The surface that the binder covers on this target, a GPW/gp25 family protein from Moraxella, is one face of a helix and the edge of a neighboring strand. The binder, a miniprotein of 65 residues, lays two helices and their connecting loop across it. All structures and binding effects described here are computed, and none has been measured.

Target sequence: MISRHDGQVMSHIDQIRQSITDILTTPVGSRVMRRDYGSLLPELIDRPIDDVLILQAYSAIYTALLRWENRVIIEAISIGQVKQGILEVRLYAHLAEFGVDGVLDVGVALS

Starting binder: SDWVDVLFEILDQAPHMGEDNLKEILEILKKLVETETDPERREELVRIEDKLMEEYRVIIERKRQ

This is the structural model for those sequences.
């Protein structure tokens, strides 16, 4: 994974960010070979942003990442606004393999 | 209702959630209780709120030890 300078560390962190993006943007049931892979988050986003949606988003994000991305320990999630059909999610995570904390920004496409 | 089932998922996940997110969820749940007009749903929300508050208190006390 990491074999060089800063560029190789960022490549590994980018792989984790891409994995999280893929998990959160993949509707559960949409993969033929792994129907439970993904999250319920894409199903939430055609609704007005309100307190119930925020609760549902927290549940969907924590459930999916606890199950499918075990290289991170989530310390906090900040759910942003929906802009142009994309929900912005900021993750404050501990990357146990590297003993560092990171901030990962993820955009989740609606629909 | 479907979104009340989400609260039961949150209760199951509470030991793994960050304390700041649990605090935010509790603040939202308090508002939902205060605005709910159906007495049976309101009572159910209060029961969930009580359970989630207990999970939050356990997490906070564990960090102080």
């Amino acid at each position: 994974m990491i074999s060089r300078h800063d560029g190789q560390v960022m490549s590994h962190i980018d792989q984790i960010r891409q994995s999280i993006t893929d998990i959160l943007t993949t509707p559960v049931g949409s993969r033929v070979m792994r129907r439970d892979y993904g999250s319920l988050l894409p199903e939430l986003i055609d609704r007005p942003i309100d307190d119930v949606l925020i609760l549902q988003a927290y549940s969907a994000i924590y459930t999916a990442l606890l199950r499918w991305e075990n290289r991170v320990i989530i310390e906090a999630i900040s759910i942003g606004q929906v802009k142009q059909g994309i929900l912005e999610v900021r993750l404050y995570a501990h990357l146990a393999e590297f003993g560092v904390d990171g901030v990962l920004d993820v955009g989740v496409a609606l629909s | 209702s479907d979104w009340v089932d989400v609260l039961f998922e949150i209760l199951d996940q509470a030991p793994h959630m960050g304390e700041d997110n649990l605090k935010e969820i509790l603040e939202i749940l308090k508002k939902l209780v205060e605005t709910e007009t159906d007495p049976e749903r309101r009572e159910e929300l209060v029961r969930i709120e009580d359970k989630l508050m207990e999970e939050y208190r356990v997490i906070i006390e564990r960090k102080r030890q």

The target helix presents Asp51, Val52, Ile54, Leu55, Gln56, Tyr58, Ser59, Tyr62, Thr63 and Leu66, while the strand supplies Ala76 and Ile77. Each variant makes one swap in the template, meaning the best design so far, and is compared with it.

We begin with E9T, in the binder's first helix, where Glu9 only grazes the target's Ser59 and Thr63. Predicted binding is essentially unchanged, and the starting design remains the template. Threonine brushes the same two residues, so one marginal contact seems to have been traded for another.

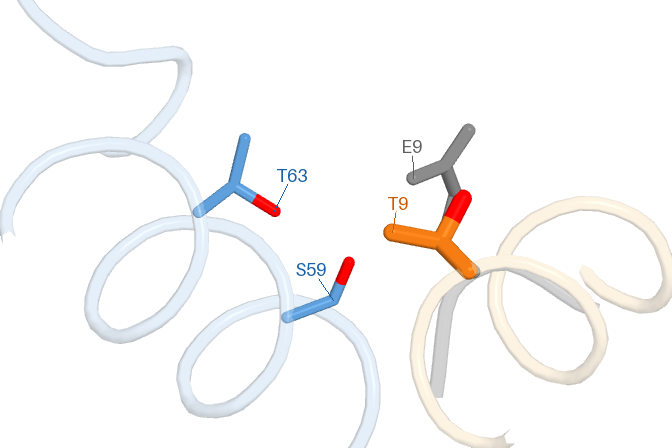
E9T beside the target's Ser59 and Thr63, with the old side chain in gray, the new one in orange and target residues in blue. Throughout, dashed lines are the polar contacts of just the one model drawn; the description keeps to bonds found in a majority of the models.

Next door, I10K replaces an isoleucine that rests against the target's Leu55 and Ser59. The result is a large predicted loss, and the model cannot place the binder with confidence. A likely reason is that lysine brings a charge, which is costly to shield from water, into a spot suited to hydrocarbon.

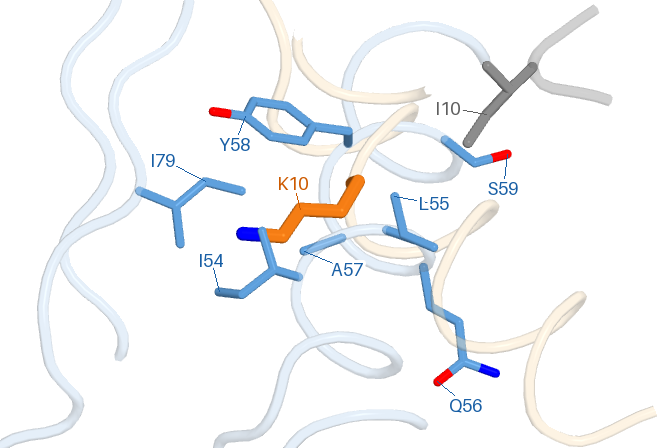
I10K overlaid on the template's pose, near the target's Leu55, Tyr58 and Ser59.

N21D lies early in the binder's second helix. Asn21 hydrogen-bonds to the target's Tyr58, Tyr62 and the backbone of Ile77, and packs against all three residues. The swap is computed to be favorable, and this variant becomes the template. Aspartate gives up the bond to Tyr58, keeps the other contacts and adds packing against Ala76. The binder's Glu24 also goes from hydrogen bonding with Tyr58 to packing against it. A carboxylate is a strong acceptor, so the two remaining bonds may be of better quality.

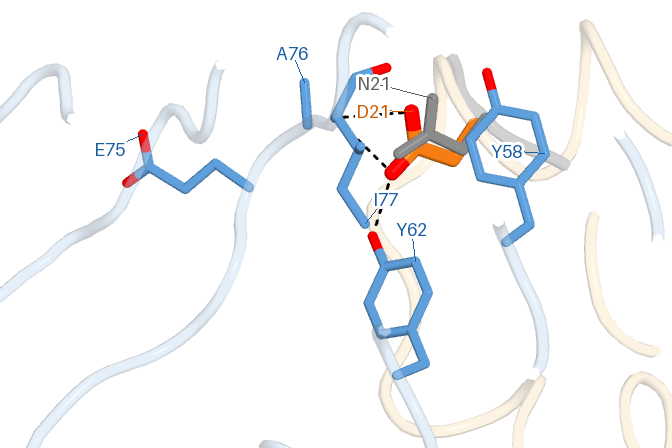
N21D among the target's Tyr58, Tyr62, Ala76 and Ile77.

One turn along, E24Q removes the charge from the glutamate that now leans on the target's Tyr58. The model sees no real difference, and Glu24 stays. Glutamine packs against the same ring, which suggests that the contact depends little on charge.

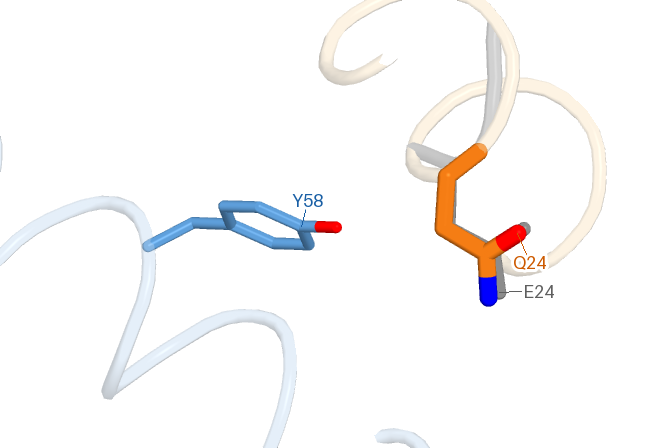
E24Q next to the target's Tyr58.

E24W exchanges that same glutamate, with its Tyr58 contact, for tryptophan. This variant is far less likely to bind, by the model, and has no reliable pose. Since glutamate and glutamine both fit, the trouble is probably the bulk and rigidity of the double ring.

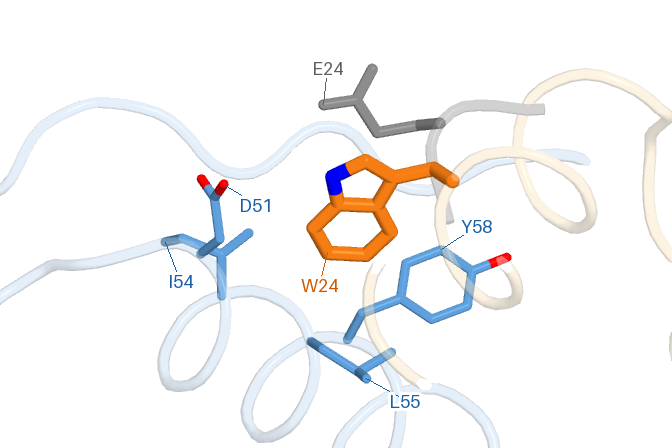
E24W with the target's Asp51, Ile54, Leu55 and Tyr58.

Further down the second helix, I28V trims a carbon from Ile28, which nestles against the target's Asp51, Ile54 and Leu55. The swap is predicted to impair binding. Valine still meets Asp51 and Leu55 but falls short of Ile54, and a new contact between the binder's Leu7 and Leu55 apparently does not make up for it.

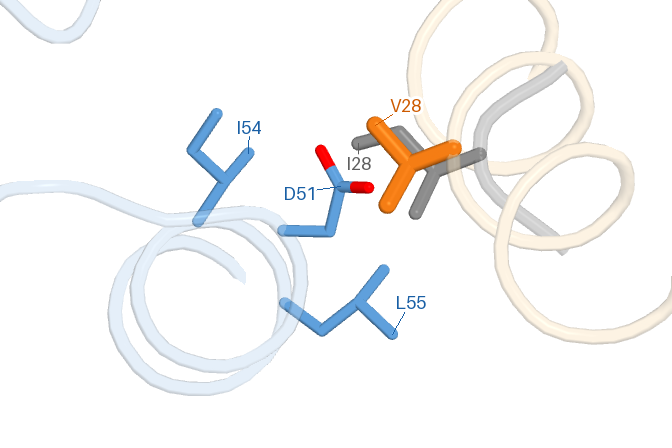
I28V facing the target's Asp51, Ile54 and Leu55.

I25F puts an aromatic ring in place of the second helix's Ile25, which sits against the target's Leu55 and Tyr58. It is computed to be strongly unfavorable. Phenylalanine touches the same pair, but the binder's first helix rearranges its contacts. Ile10 loses Leu55, Glu9 loses a hydrogen bond to Ser59, and Val6 trades packing on Gln56 for a backbone hydrogen bond to Ser59, while Leu7 picks up Leu55 and Gln56. The larger side chain appears to disturb the seating of the neighboring helix.

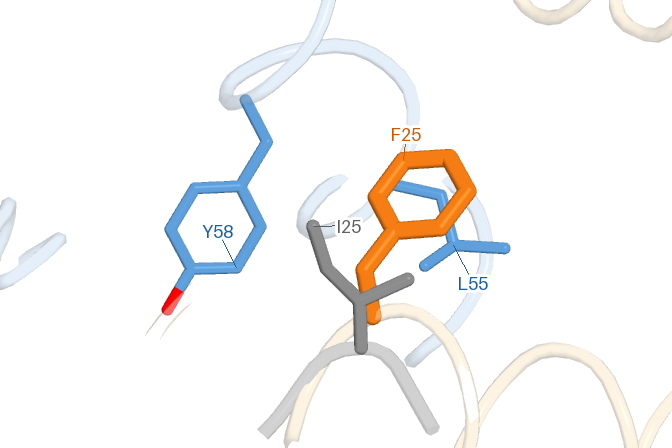
I25F against the target's Leu55 and Tyr58.

Back in the first helix, I10T makes the isoleucine on the target's Leu55 and Ser59 smaller and more polar. A predicted loss follows. Threonine no longer packs against Leu55 and hardly reaches Ser59, although the binder's Leu7 now meets Leu55. Either the shorter reach or the hydroxyl could be responsible.

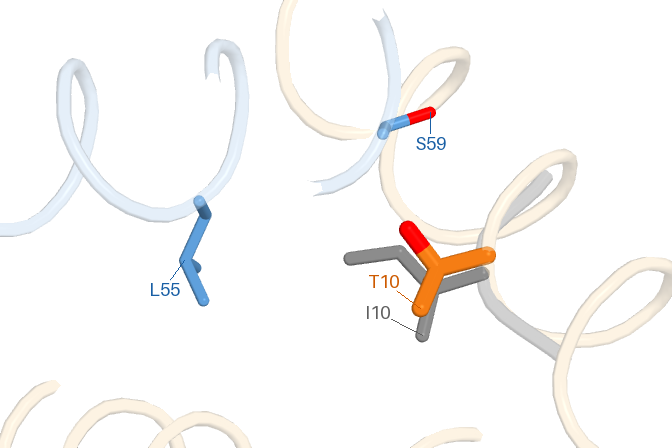
I10T near the target's Leu55 and Ser59.

I10V shortens the same side chain, again starting from contacts with Leu55 and Ser59, but keeps it nonpolar. By the model, this variant is less likely to bind. Valine holds on to Ser59 and loses Leu55. Because valine resembles threonine in shape and has no hydroxyl, the two results together suggest that reaching Leu55 matters.

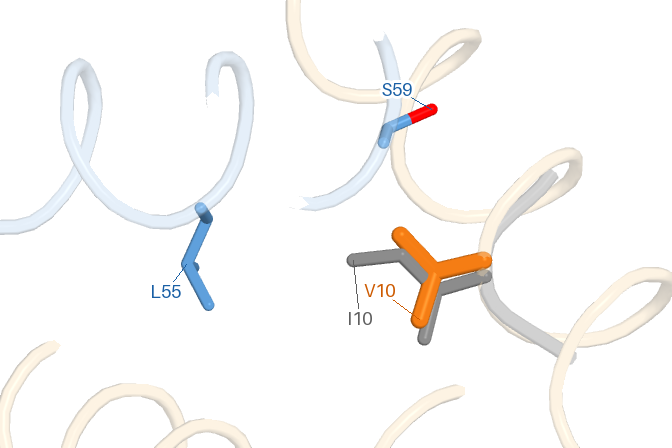
I10V with the target's Leu55 and Ser59.

E9T now returns on the template carrying Asp21, in which Glu9 hydrogen-bonds to the target's Ser59. Here it gives a predicted gain and is carried forward. Threonine only skims Ser59 and Thr63. Elsewhere in the binder, Leu7 gains contact with Leu55 and Gln13 stops packing against Thr63. These contacts do not readily explain the gain, but the example shows that a swap can be neutral in one background and useful in another.

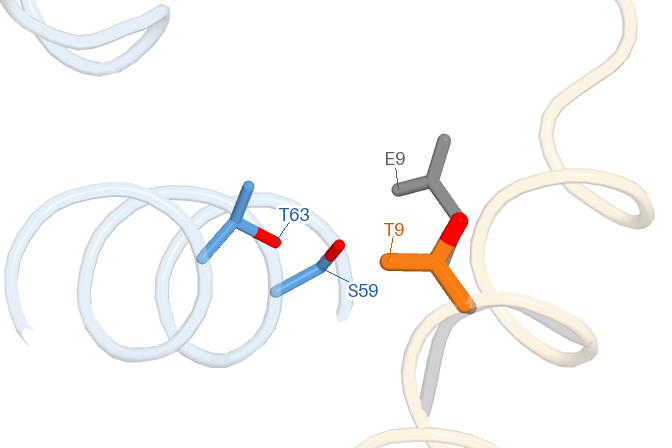
E9T alongside the target's Ser59 and Thr63.

Near the binder's N-terminus, W3L replaces a tryptophan lying on the target's Val52. The swap is predicted to improve binding, so Leu3 joins Thr9 and Asp21 in the template. Leucine itself makes only a glancing contact with Leu55, and the binder's Val6 takes over from Leu7 in packing against that residue. Removing the large ring may let the first helix settle more comfortably.

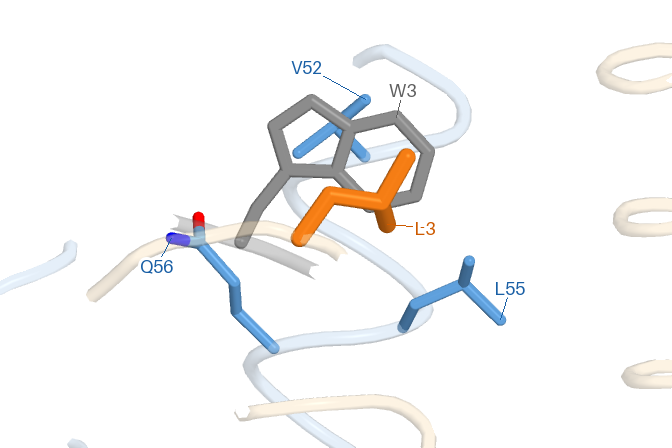
W3L near the target's Val52, Leu55 and Gln56.

I28M offers a longer, unbranched side chain where isoleucine meets the target's Asp51, Ile54 and Leu55. The model finds this unfavorable. Methionine keeps those partners and extends to Tyr58, while the binder's Glu24 loses its contact with that tyrosine. Touching more residues need not mean fitting better, and methionine's flexibility may carry a cost.

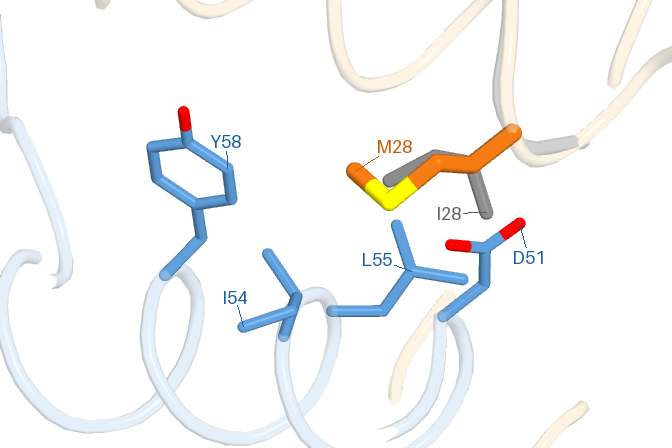
I28M with the target's Asp51, Ile54, Leu55 and Tyr58.

I28A cuts the same isoleucine, between Asp51, Ile54 and Leu55, back to a methyl group. There is a predicted loss. Like valine, alanine misses Ile54. The binder's Leu32 gains contacts with Asp51 and Val52, and its Lys31 now merely packs against Asp51 instead of forming a salt bridge. An underfilled site and the broken charge pair may both contribute.

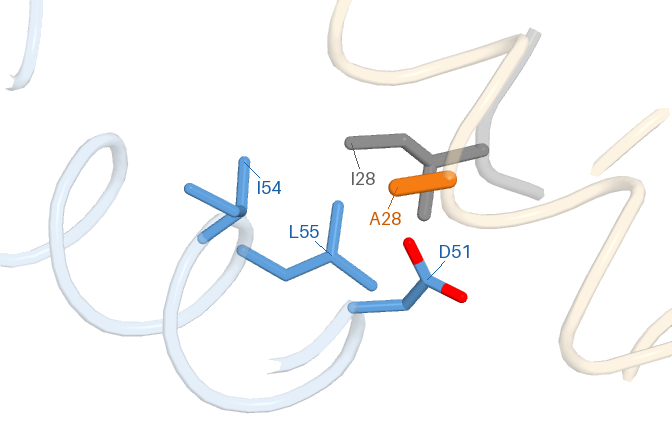
I28A opposite the target's Asp51, Ile54 and Leu55.

With I28D, a carboxylate takes the place of isoleucine on those three target residues. Predicted binding falls sharply, and no trustworthy pose emerges. Aspartate would face two hydrocarbon side chains and the like charge of Asp51, which plausibly explains why it fares worse than simply shrinking the residue.

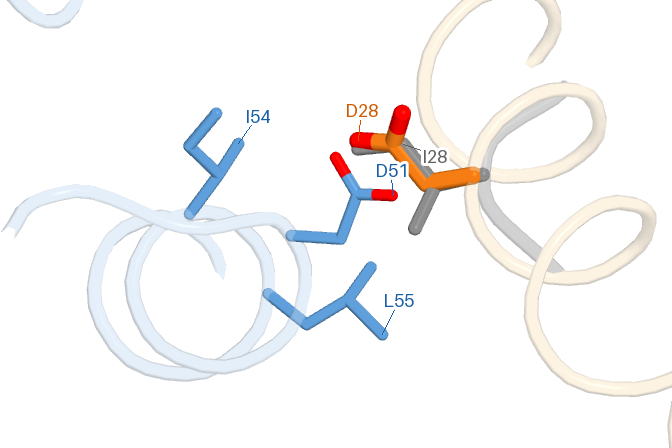
I28D superimposed on the template's pose, by the target's Asp51, Ile54 and Leu55.

D21W changes the aspartate that packs among the target's Tyr58, Tyr62, Ala76 and Ile77 and hydrogen-bonds to Tyr62 and the Ile77 backbone. The swap is predicted to impair binding severely, leaving the binder's placement uncertain. Tryptophan cannot accept hydrogen bonds as aspartate and asparagine do, and it is probably too large for this niche between helix and strand.

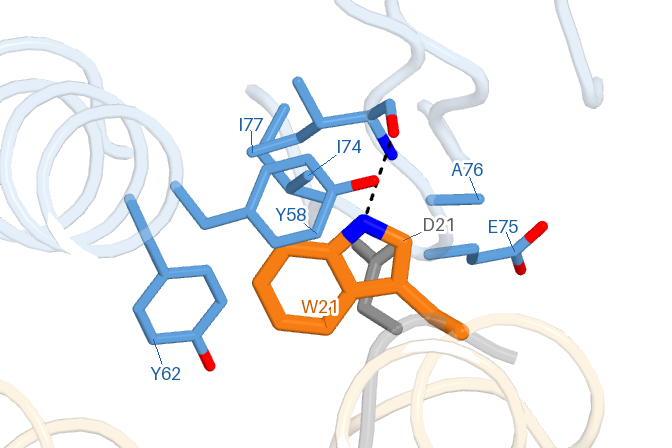
D21W with the target's Tyr58, Tyr62 and strand residues Ile74 to Ile77.

I28Y tries an aromatic ring at the isoleucine touching the target's Asp51, Ile54 and Leu55. The predicted loss is large. Tyrosine nevertheless keeps all three partners, while the binder's Leu3 gains Val52 and its Leu32 gains Asp51 and Val52. The contacts alone do not account for the result, though poor shape matching would fit the other swaps at this position.

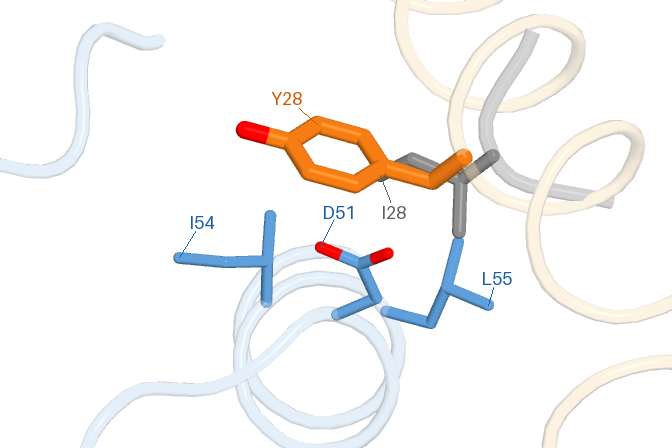
I28Y against the target's Asp51, Ile54 and Leu55.

A turn further along the second helix, K31I replaces the lysine that forms a salt bridge with the target's Asp51. The model rates this variant much less likely to bind. Isoleucine scarcely touches the aspartate and cannot balance its charge, so the loss of the ion pair is the likely cause.

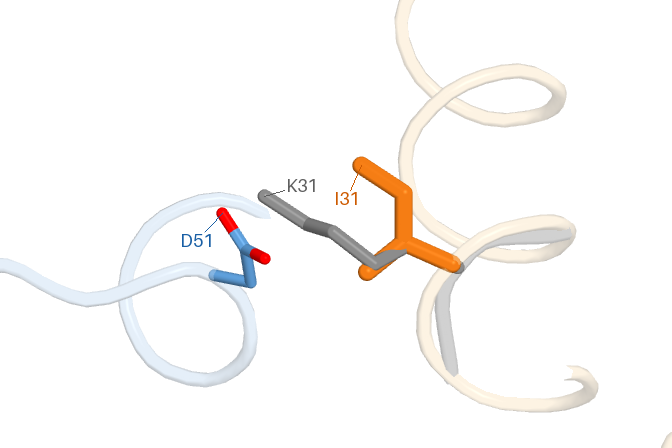
K31I near the target's Asp51.

In the binder's loop, M17L changes a methionine that lies against the target's Tyr62. The swap is computed to be unfavorable, and Met17 is kept. Leucine touches Tyr62 too, so the contacts offer no clear explanation. Methionine's flexible chain and polarizable sulfur may simply suit the ring better.

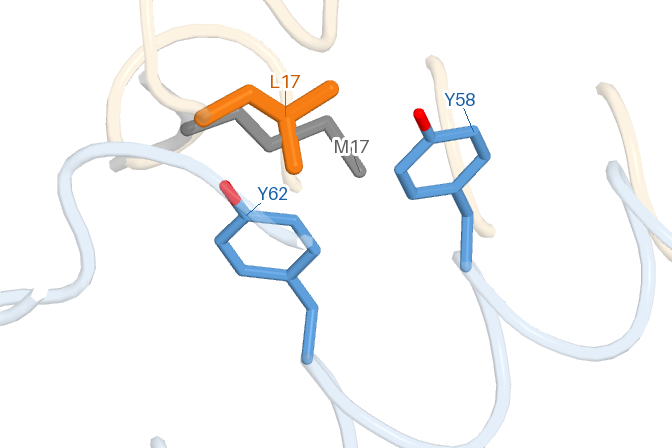
M17L beside the target's Tyr58 and Tyr62.

At the end of the first helix, H16Y enlarges the ring that rests on the target's Leu66. The computed effect is neutral, and the template keeps His16. Tyrosine packs against Leu66 as well, and the binder's Gln13 adds a hydrogen bond to the backbone of Ser59 without evident benefit. Either ring seems adequate at this edge of the interface.

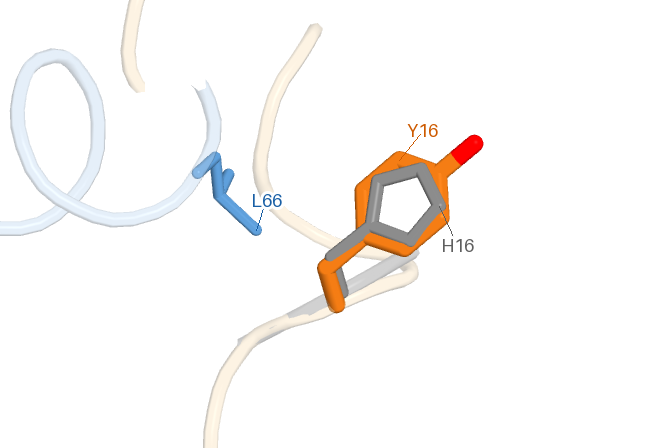
H16Y next to the target's Leu66.

The best design overall is W3L/E9T/N21D. It shows a large predicted gain over the starting binder, and its interface is modelled with confidence.

Final binder: SDLVDVLFTILDQAPHMGEDDLKEILEILKKLVETETDPERREELVRIEDKLMEEYRVIIERKRQ

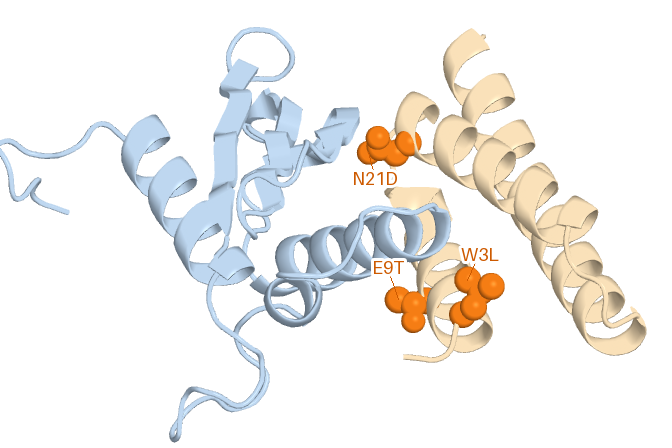
The whole final complex, with the target in pale blue, the binder in pale orange and the side chains that differ from the start as orange spheres.

For this target, the predictions favor closely fitted aliphatic side chains around its Leu55, with a polar anchor on either side. The binder's Val6, Ile10, Ile25 and Ile28 make up that center, and isoleucine beats every alternative tried at positions 10, 25 and 28. One anchor is Asp21, a small acceptor bonded to the target's Tyr62 and Ile77 backbone, supported in the loop by Met17 on Tyr62 and a backbone hydrogen bond from Gly18 to the same tyrosine. The other is a positive charge at binder position 31, paired with the target's Asp51.

The binder's rim allows more choice. The model accepts glutamate or glutamine at 24 and histidine or tyrosine at 16, prefers leucine to tryptophan at 3, and prefers threonine at 9 once Asp21 is present. It disfavors charge or shorter side chains at 10 and 28, methionine at 28, leucine at 17, bulky rings at 21, 24, 25 and 28, and giving up the salt bridge at 31.